Scientist: The target is protease synthase and sporulation negative regulatory protein PAI 1, from Bacillales: MIRAGTIDDIASVQEIAHVSWVDTYEGIIPPTVQKQFLDKSYSTPMMEMRLKKTIVLLAFHDAEPVGFANFTRVDEDGDAELIALYLKPEFQRNGYGKQLLSSGLSHLKEGSQLFVYVESKNEKGRKFYERNGFELVEEFEEVFEGYPLQTAKYIYYLKTPVL

The starting design is a 64-residue minibinder: SKLKNKKRSALLYEAISGYKTQEEIVEEGYKVLKEEGEDLTIMEVIFLLFLVAESLGLYNFYFS

Folding the sequences together gives this model.
Amino acid sequence: MIRAGTIDDIASVQEIAHVSWVDTYEGIIPPTVQKQFLDKSYSTPMMEMRLKKTIVLLAFHDAEPVGFANFTRVDEDGDAELIALYLKPEFQRNGYGKQLLSSGLSHLKEGSQLFVYVESKNEKGRKFYERNGFELVEEFEEVFEGYPLQTAKYIYYLKTPVL
Amino acid sequence: SKLKNKKRSALLYEAISGYKTQEEIVEEGYKVLKEEGEDLTIMEVIFLLFLVAESLGLYNFYFS
């Protein structure tokens, strides 16, 4: 079951983000950096702003929250962005990712394009988006002290071209 | 290969890339968005910076 998140879901979203990051970014992002980022970006005040300013959707296996997705709203140019899509590791490859994406797309019907950025070494994430109709637009690299970062940008067309 | 559109994310990415403290990044982000006609609080700017960092994988730069 997929539904929109509420204030009562903040702890569940925080837990899903933490356990998903450990699995997804092992060997890519140091655990201390993971904790520092998650403690701030997914803090309760920031979660309240995500719920107010963006679209937050949760996936449930029966009564258990197992995943979430976070989308921006459609902007003036018809663009939206998929900021995050995370599942608890034991619930991956069970169709929840596609259900979260499909539900998000229904909230973006007035839009033209949906973008997502994926770390280039995240092969599972890239395959998921490619299998679900996203197209690679650009791949770029940035180097920060000690950490070269490579990012793949994908597009999903929300409108079928006329002609 | 940088973001070419004048979106919030592109503008905030430019603010982040200047090798600045967190405080300077927030101030630059606020200034840049206000110049584009955005009427945002400091907390809203911080929120958007975290979303940009998460989306673009800039975790180490922002917190290291």

What does the site look like?

Colleague: The binder's third helix lies against target F37, Y42, M46, M49, R50 and K53, a mix of nonpolar and basic side chains, and reaches strand residues E81, I83 and Y117. Its first helix meets target E142, and its fourth meets W21, I29, F37 and F144. All structures and outcomes here are computed predictions, with nothing measured in a lab.

Scientist: What does E44Y+A53I do in the first round?

Colleague: Predicted affinity decreases sharply. In the starting third helix, E44 forms a salt bridge with target K53, and A53 rests on target F37. The variant cannot be placed reliably, and either lost charge or added bulk could be responsible.

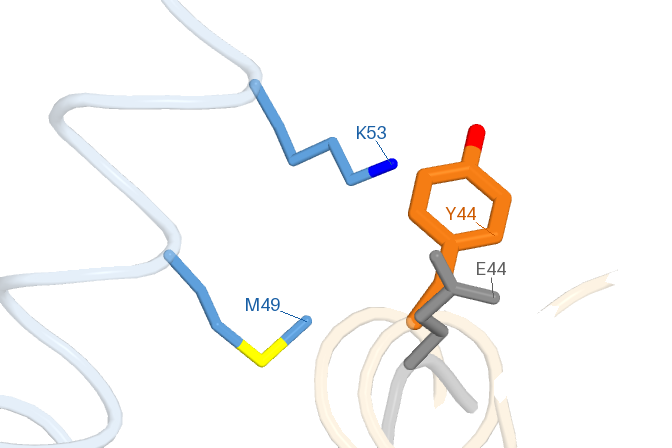
E44Y is overlaid on the earlier pose near target M49 and K53, with the old side chain gray, the new one orange and target residues blue. In every panel, a dashed line is a polar contact in that particular model; the text goes by what most predictions agree on, which may be fewer bonds.

Scientist: And F47W+F50Q, on the same helix?

Colleague: There is a large decrease in predicted affinity, with no dependable pose. Binder F47 normally lies against target M46, M49, R50, K53 and T54, and F50 against K40, S41 and M46. Tryptophan may be too large or glutamine too polar.

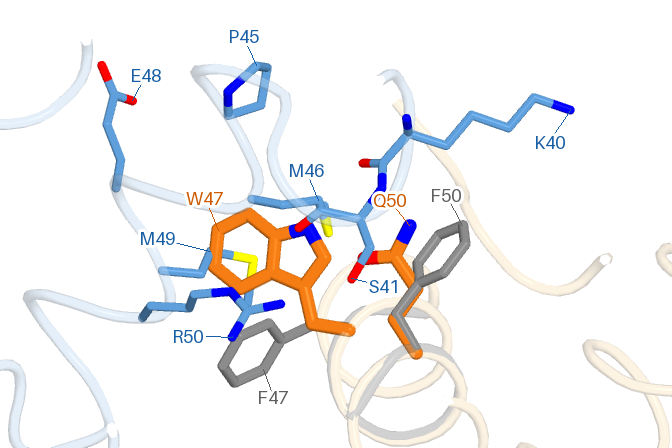
F47W+F50Q is overlaid on the earlier pose near target K40, S41, M46, M49 and R50.

Scientist: What about K7H+E54I?

Colleague: Predicted affinity decreases steeply, and the binder's placement becomes uncertain. K7, in the first helix, has no steady partner, whereas E54, in the third, hydrogen-bonds to target Y42 and pairs with R50. That makes E54I the likelier cause, though it is not isolated.

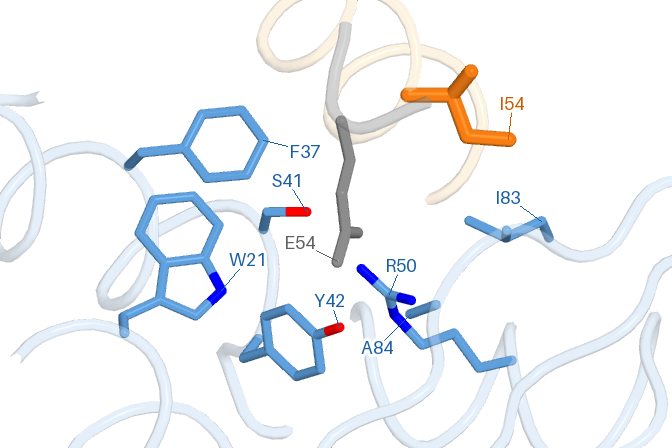
E54I is overlaid on the earlier pose near target F37, Y42 and R50.

Scientist: How does E54Y fare alone?

Colleague: It greatly decreases predicted affinity and yields no trustworthy pose. Tyrosine can hydrogen-bond, but it is bulky and neutral, so it probably cannot replace a carboxylate beside target R50. The start remains the running best.

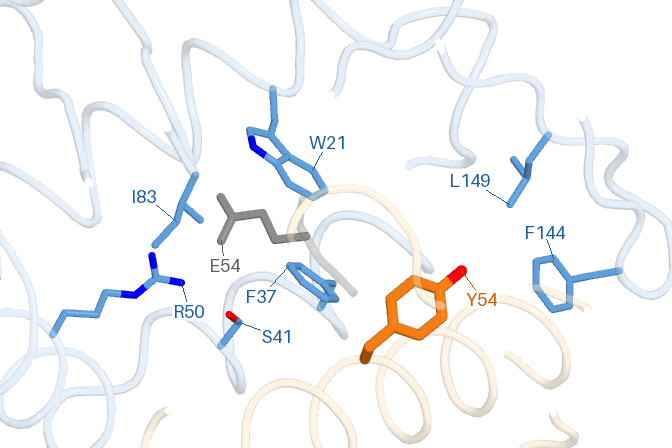
E54Y is overlaid on the earlier pose near target W21, F37 and R50.

Scientist: What happens with S17K, in the first helix?

Colleague: Predicted affinity increases, making this the running best. Serine has no steady contact, while the longer, positive lysine forms a salt bridge with target E142, a plausible source of the gain. Binder K7 also picks up target D79, and L58 picks up L149.

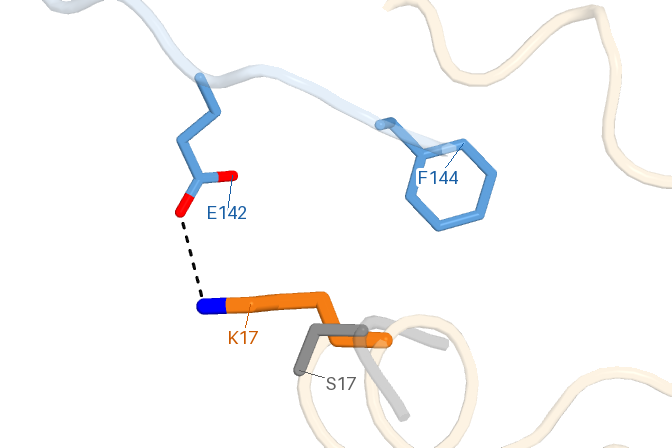
S17K is shown with target E142 and F144.

Scientist: And E54F on that background?

Colleague: A large decrease in predicted affinity follows, without a reliable pose. Phenylalanine offers neither a hydrogen bond to target Y42 nor a charge for R50. Together with isoleucine and tyrosine, it suggests that nonpolar packing cannot substitute for this acid.

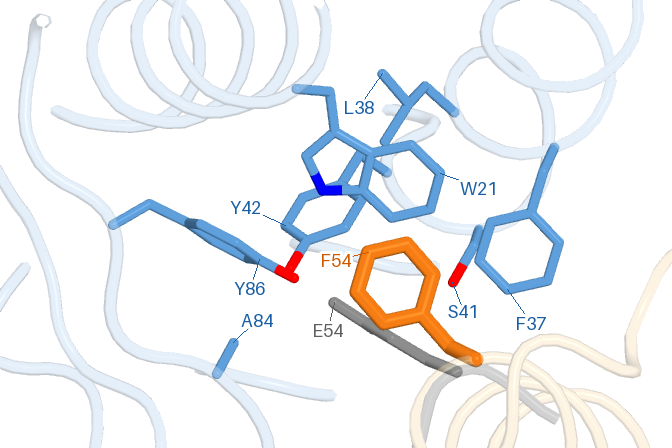
E54F is overlaid on the earlier pose near target F37, Y42 and Y86.

Scientist: What does F47N+Y59R do?

Colleague: It decreases predicted affinity drastically, leaving the new contacts unknown. The binder gives up the F47 ring over target M46 and M49, and the fourth-helix Y59 ring against W21, I29 and F37. Either polar replacement could be at fault.

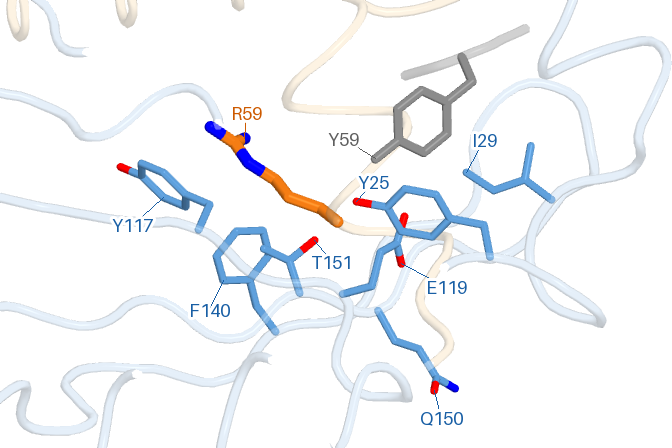
Y59R is overlaid on the earlier pose near target Y25, I29, Y117 and E119.

Scientist: How about L48Y, in the third helix?

Colleague: This round increases predicted affinity, so L48Y joins S17K in the running best. Leucine has no steady contact, tyrosine only grazes target K53, and binder F47 loses touch with T54. The contacts do not explain the gain.

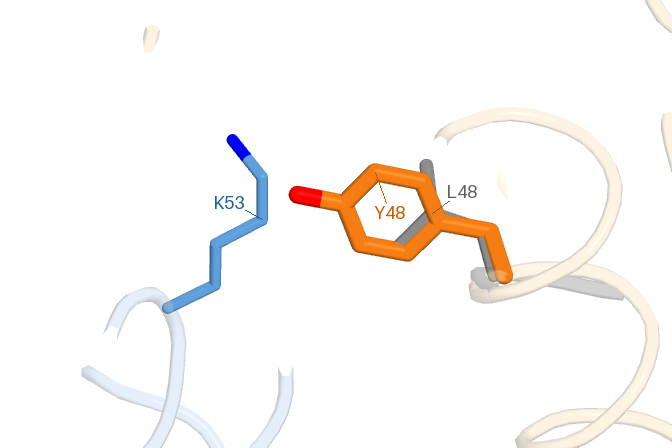
L48Y is shown with target K53.

Scientist: And Y59F?

Colleague: Predicted affinity is about unchanged, and Y59 stays. Both rings sit against target W21, I29 and F37, so the hydroxyl seems dispensable. Elsewhere, binder Y62 gains contact with target K40.

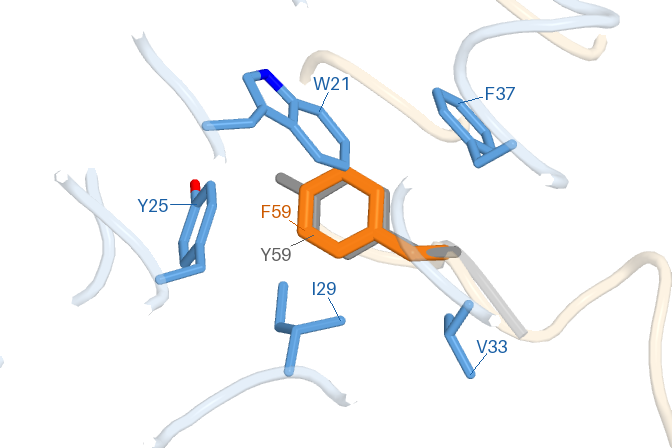
Y59F is shown with target W21, I29 and F37.

Scientist: What comes of M43D, in the third helix?

Colleague: Predicted affinity holds roughly level, and the edit is not kept. Methionine lies on target M46 and M49, while aspartate just brushes M49. That packing may matter little, or new contacts may compensate: binder L51 meets target R50, and Y59 hydrogen-bonds to target Y25.

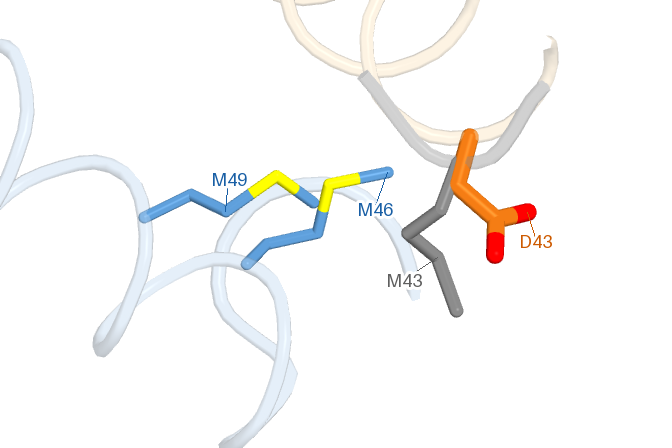
M43D is shown with target M46 and M49.

Scientist: And E44R, next door?

Colleague: Predicted affinity decreases heavily, and no credible pose emerges. The edit replaces the acid paired with target K53 by a positive side chain, probably turning attraction into repulsion.

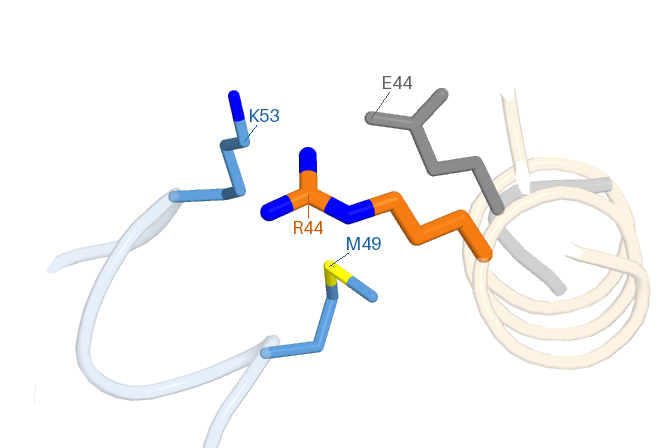
E44R is shown with target M49 and K53.

Scientist: What does K4T+F50L give?

Colleague: An increase in predicted affinity, and both edits enter the running best. In the binder's opening loop, T4 touches target D75, where K4 has no steady partner. L50 keeps the phenylalanine's contacts with target K40 and S41 but trades F37 for M46. Binder N60 also meets target F144, and Y62 meets K40. Neither edit can be credited alone.

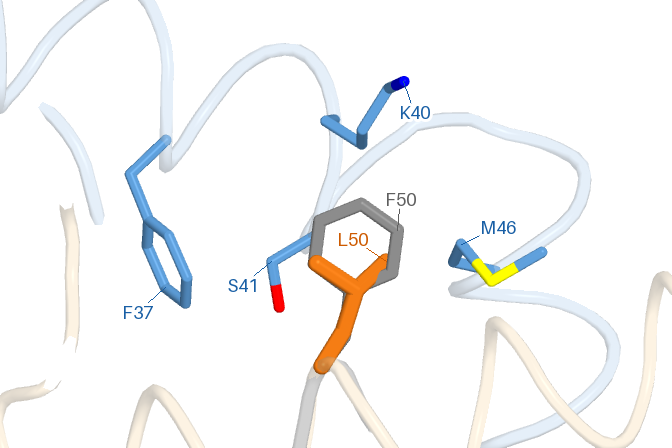
F50L is shown with target F37, K40, S41 and M46.

Scientist: How does L58E, in the fourth helix, turn out?

Colleague: It decreases predicted affinity and is dropped. Leucine rests on target F144, whereas glutamate sits near E142, where like charges probably repel. Binder F61 also loses F144, and new contacts from binder N5 to target T72 and D75 evidently do not make up the difference.

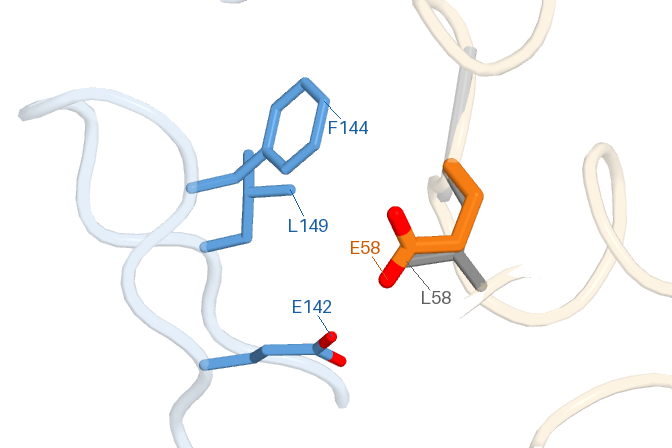
L58E is shown with target E142, F144 and L149.

Scientist: What about A53V+F61V?

Colleague: Predicted affinity increases, and the running best takes both. V53 contacts target F37 as alanine does, while V61, in the fourth helix, keeps target F144 and adds Y147. Binder Y13 and K17 settle onto F144 as I16 leaves it, Y13 loses its hydrogen bond to E142, and binder I46 replaces L50 against target M46. The valines may improve the nonpolar fit, but their separate effects are unknown.

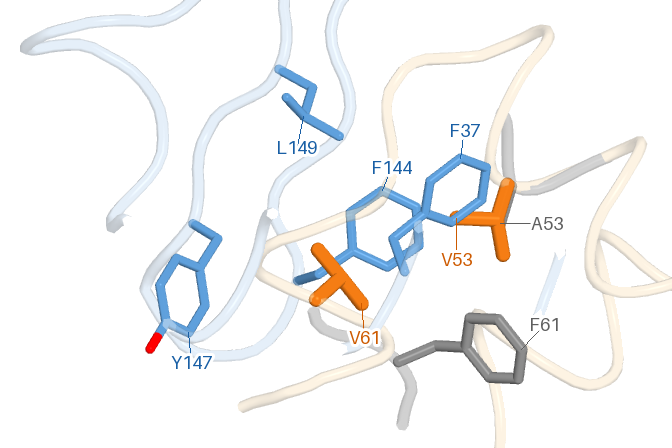
A53V+F61V is shown with target F37, F144 and Y147, with the old binder overlaid on the new pose.

Scientist: And Y59E+F63M, both in the fourth helix?

Colleague: Predicted affinity stays about the same, so neither is carried forward. E59 still lies against target W21, I29 and F37, and M63 keeps V33, Q36 and F37 while losing K40. Binder N60 gains a hydrogen bond to the backbone of target I28, while E54 loses target I83 and a hydrogen bond to Y86. These shifts may cancel.

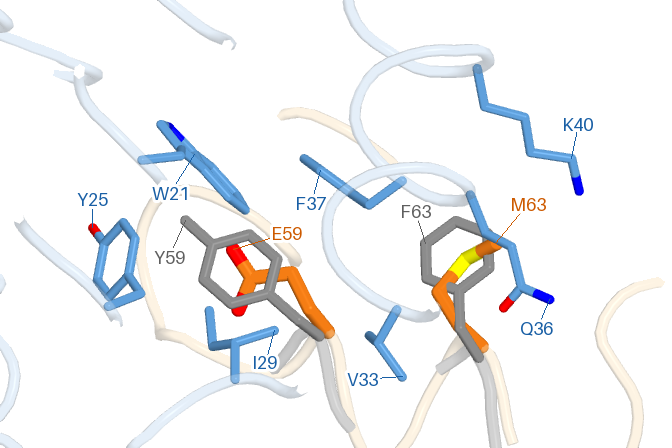
Y59E+F63M is shown with target W21, I29, V33, Q36, F37 and K40.

Scientist: What does L56S do, in the third helix?

Colleague: Predicted affinity decreases, so L56 stays. Leucine leans on the ring of target Y117, while the small, polar serine only skims L149 and T151. The lost packing is the likely cost, even though binder Y13 regains its hydrogen bond to target E142.

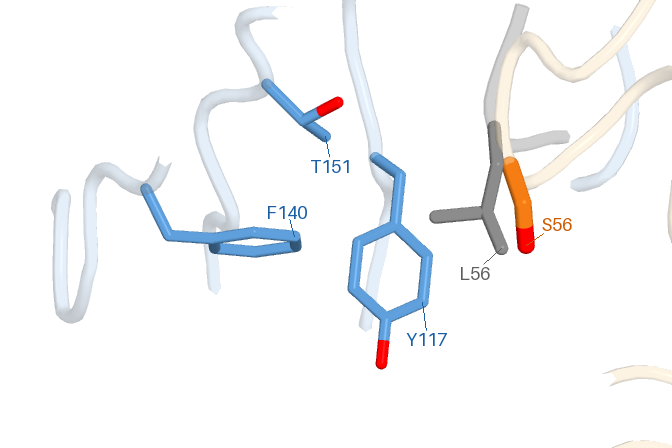
L56S is shown with target Y117, F140 and T151.

Scientist: Which design is best overall?

Colleague: The one carrying K4T+S17K+L48Y+F50L+A53V+F61V, with a confidently modelled interface and predicted affinity far above the start. Its sequence is: SKLTNKKRSALLYEAIKGYKTQEEIVEEGYKVLKEEGEDLTIMEVIFYLLLVVESLGLYNVYFS

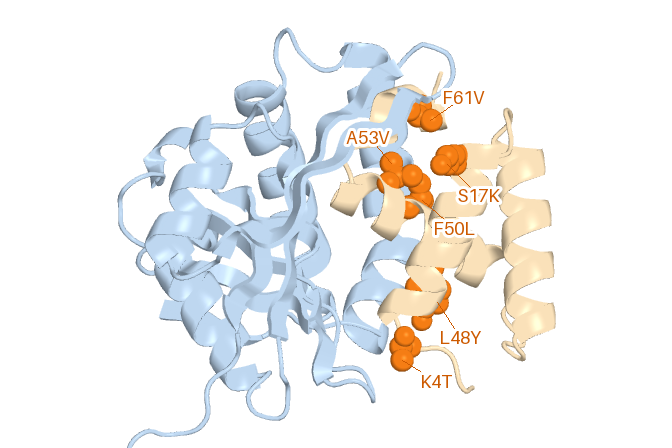
The whole final complex shows the target in pale blue and the binder in pale orange, with side chains that differ from the start as orange spheres.

Scientist: So what does this target want from a binder?

Colleague: The predictions favor matched charges: binder E54 beside target R50 and Y42, E44 beside K53, and K17 beside E142. They also favor nonpolar side chains on the target's aromatic rings, with binder L56 on Y117 and L58 on F144. F47 over target M46 and M49 looks worth keeping, though it is only changed in pairs. Likewise, T4 with L50, and V53 with V61, are favored only as pairs, and Y48 helps for unclear reasons. Binder positions 43, 59 and 63 tolerate some change. The predictions disfavor nonpolar or aromatic replacements at 54, a positive charge at 44, an acid at 58 and a small polar side chain at 56.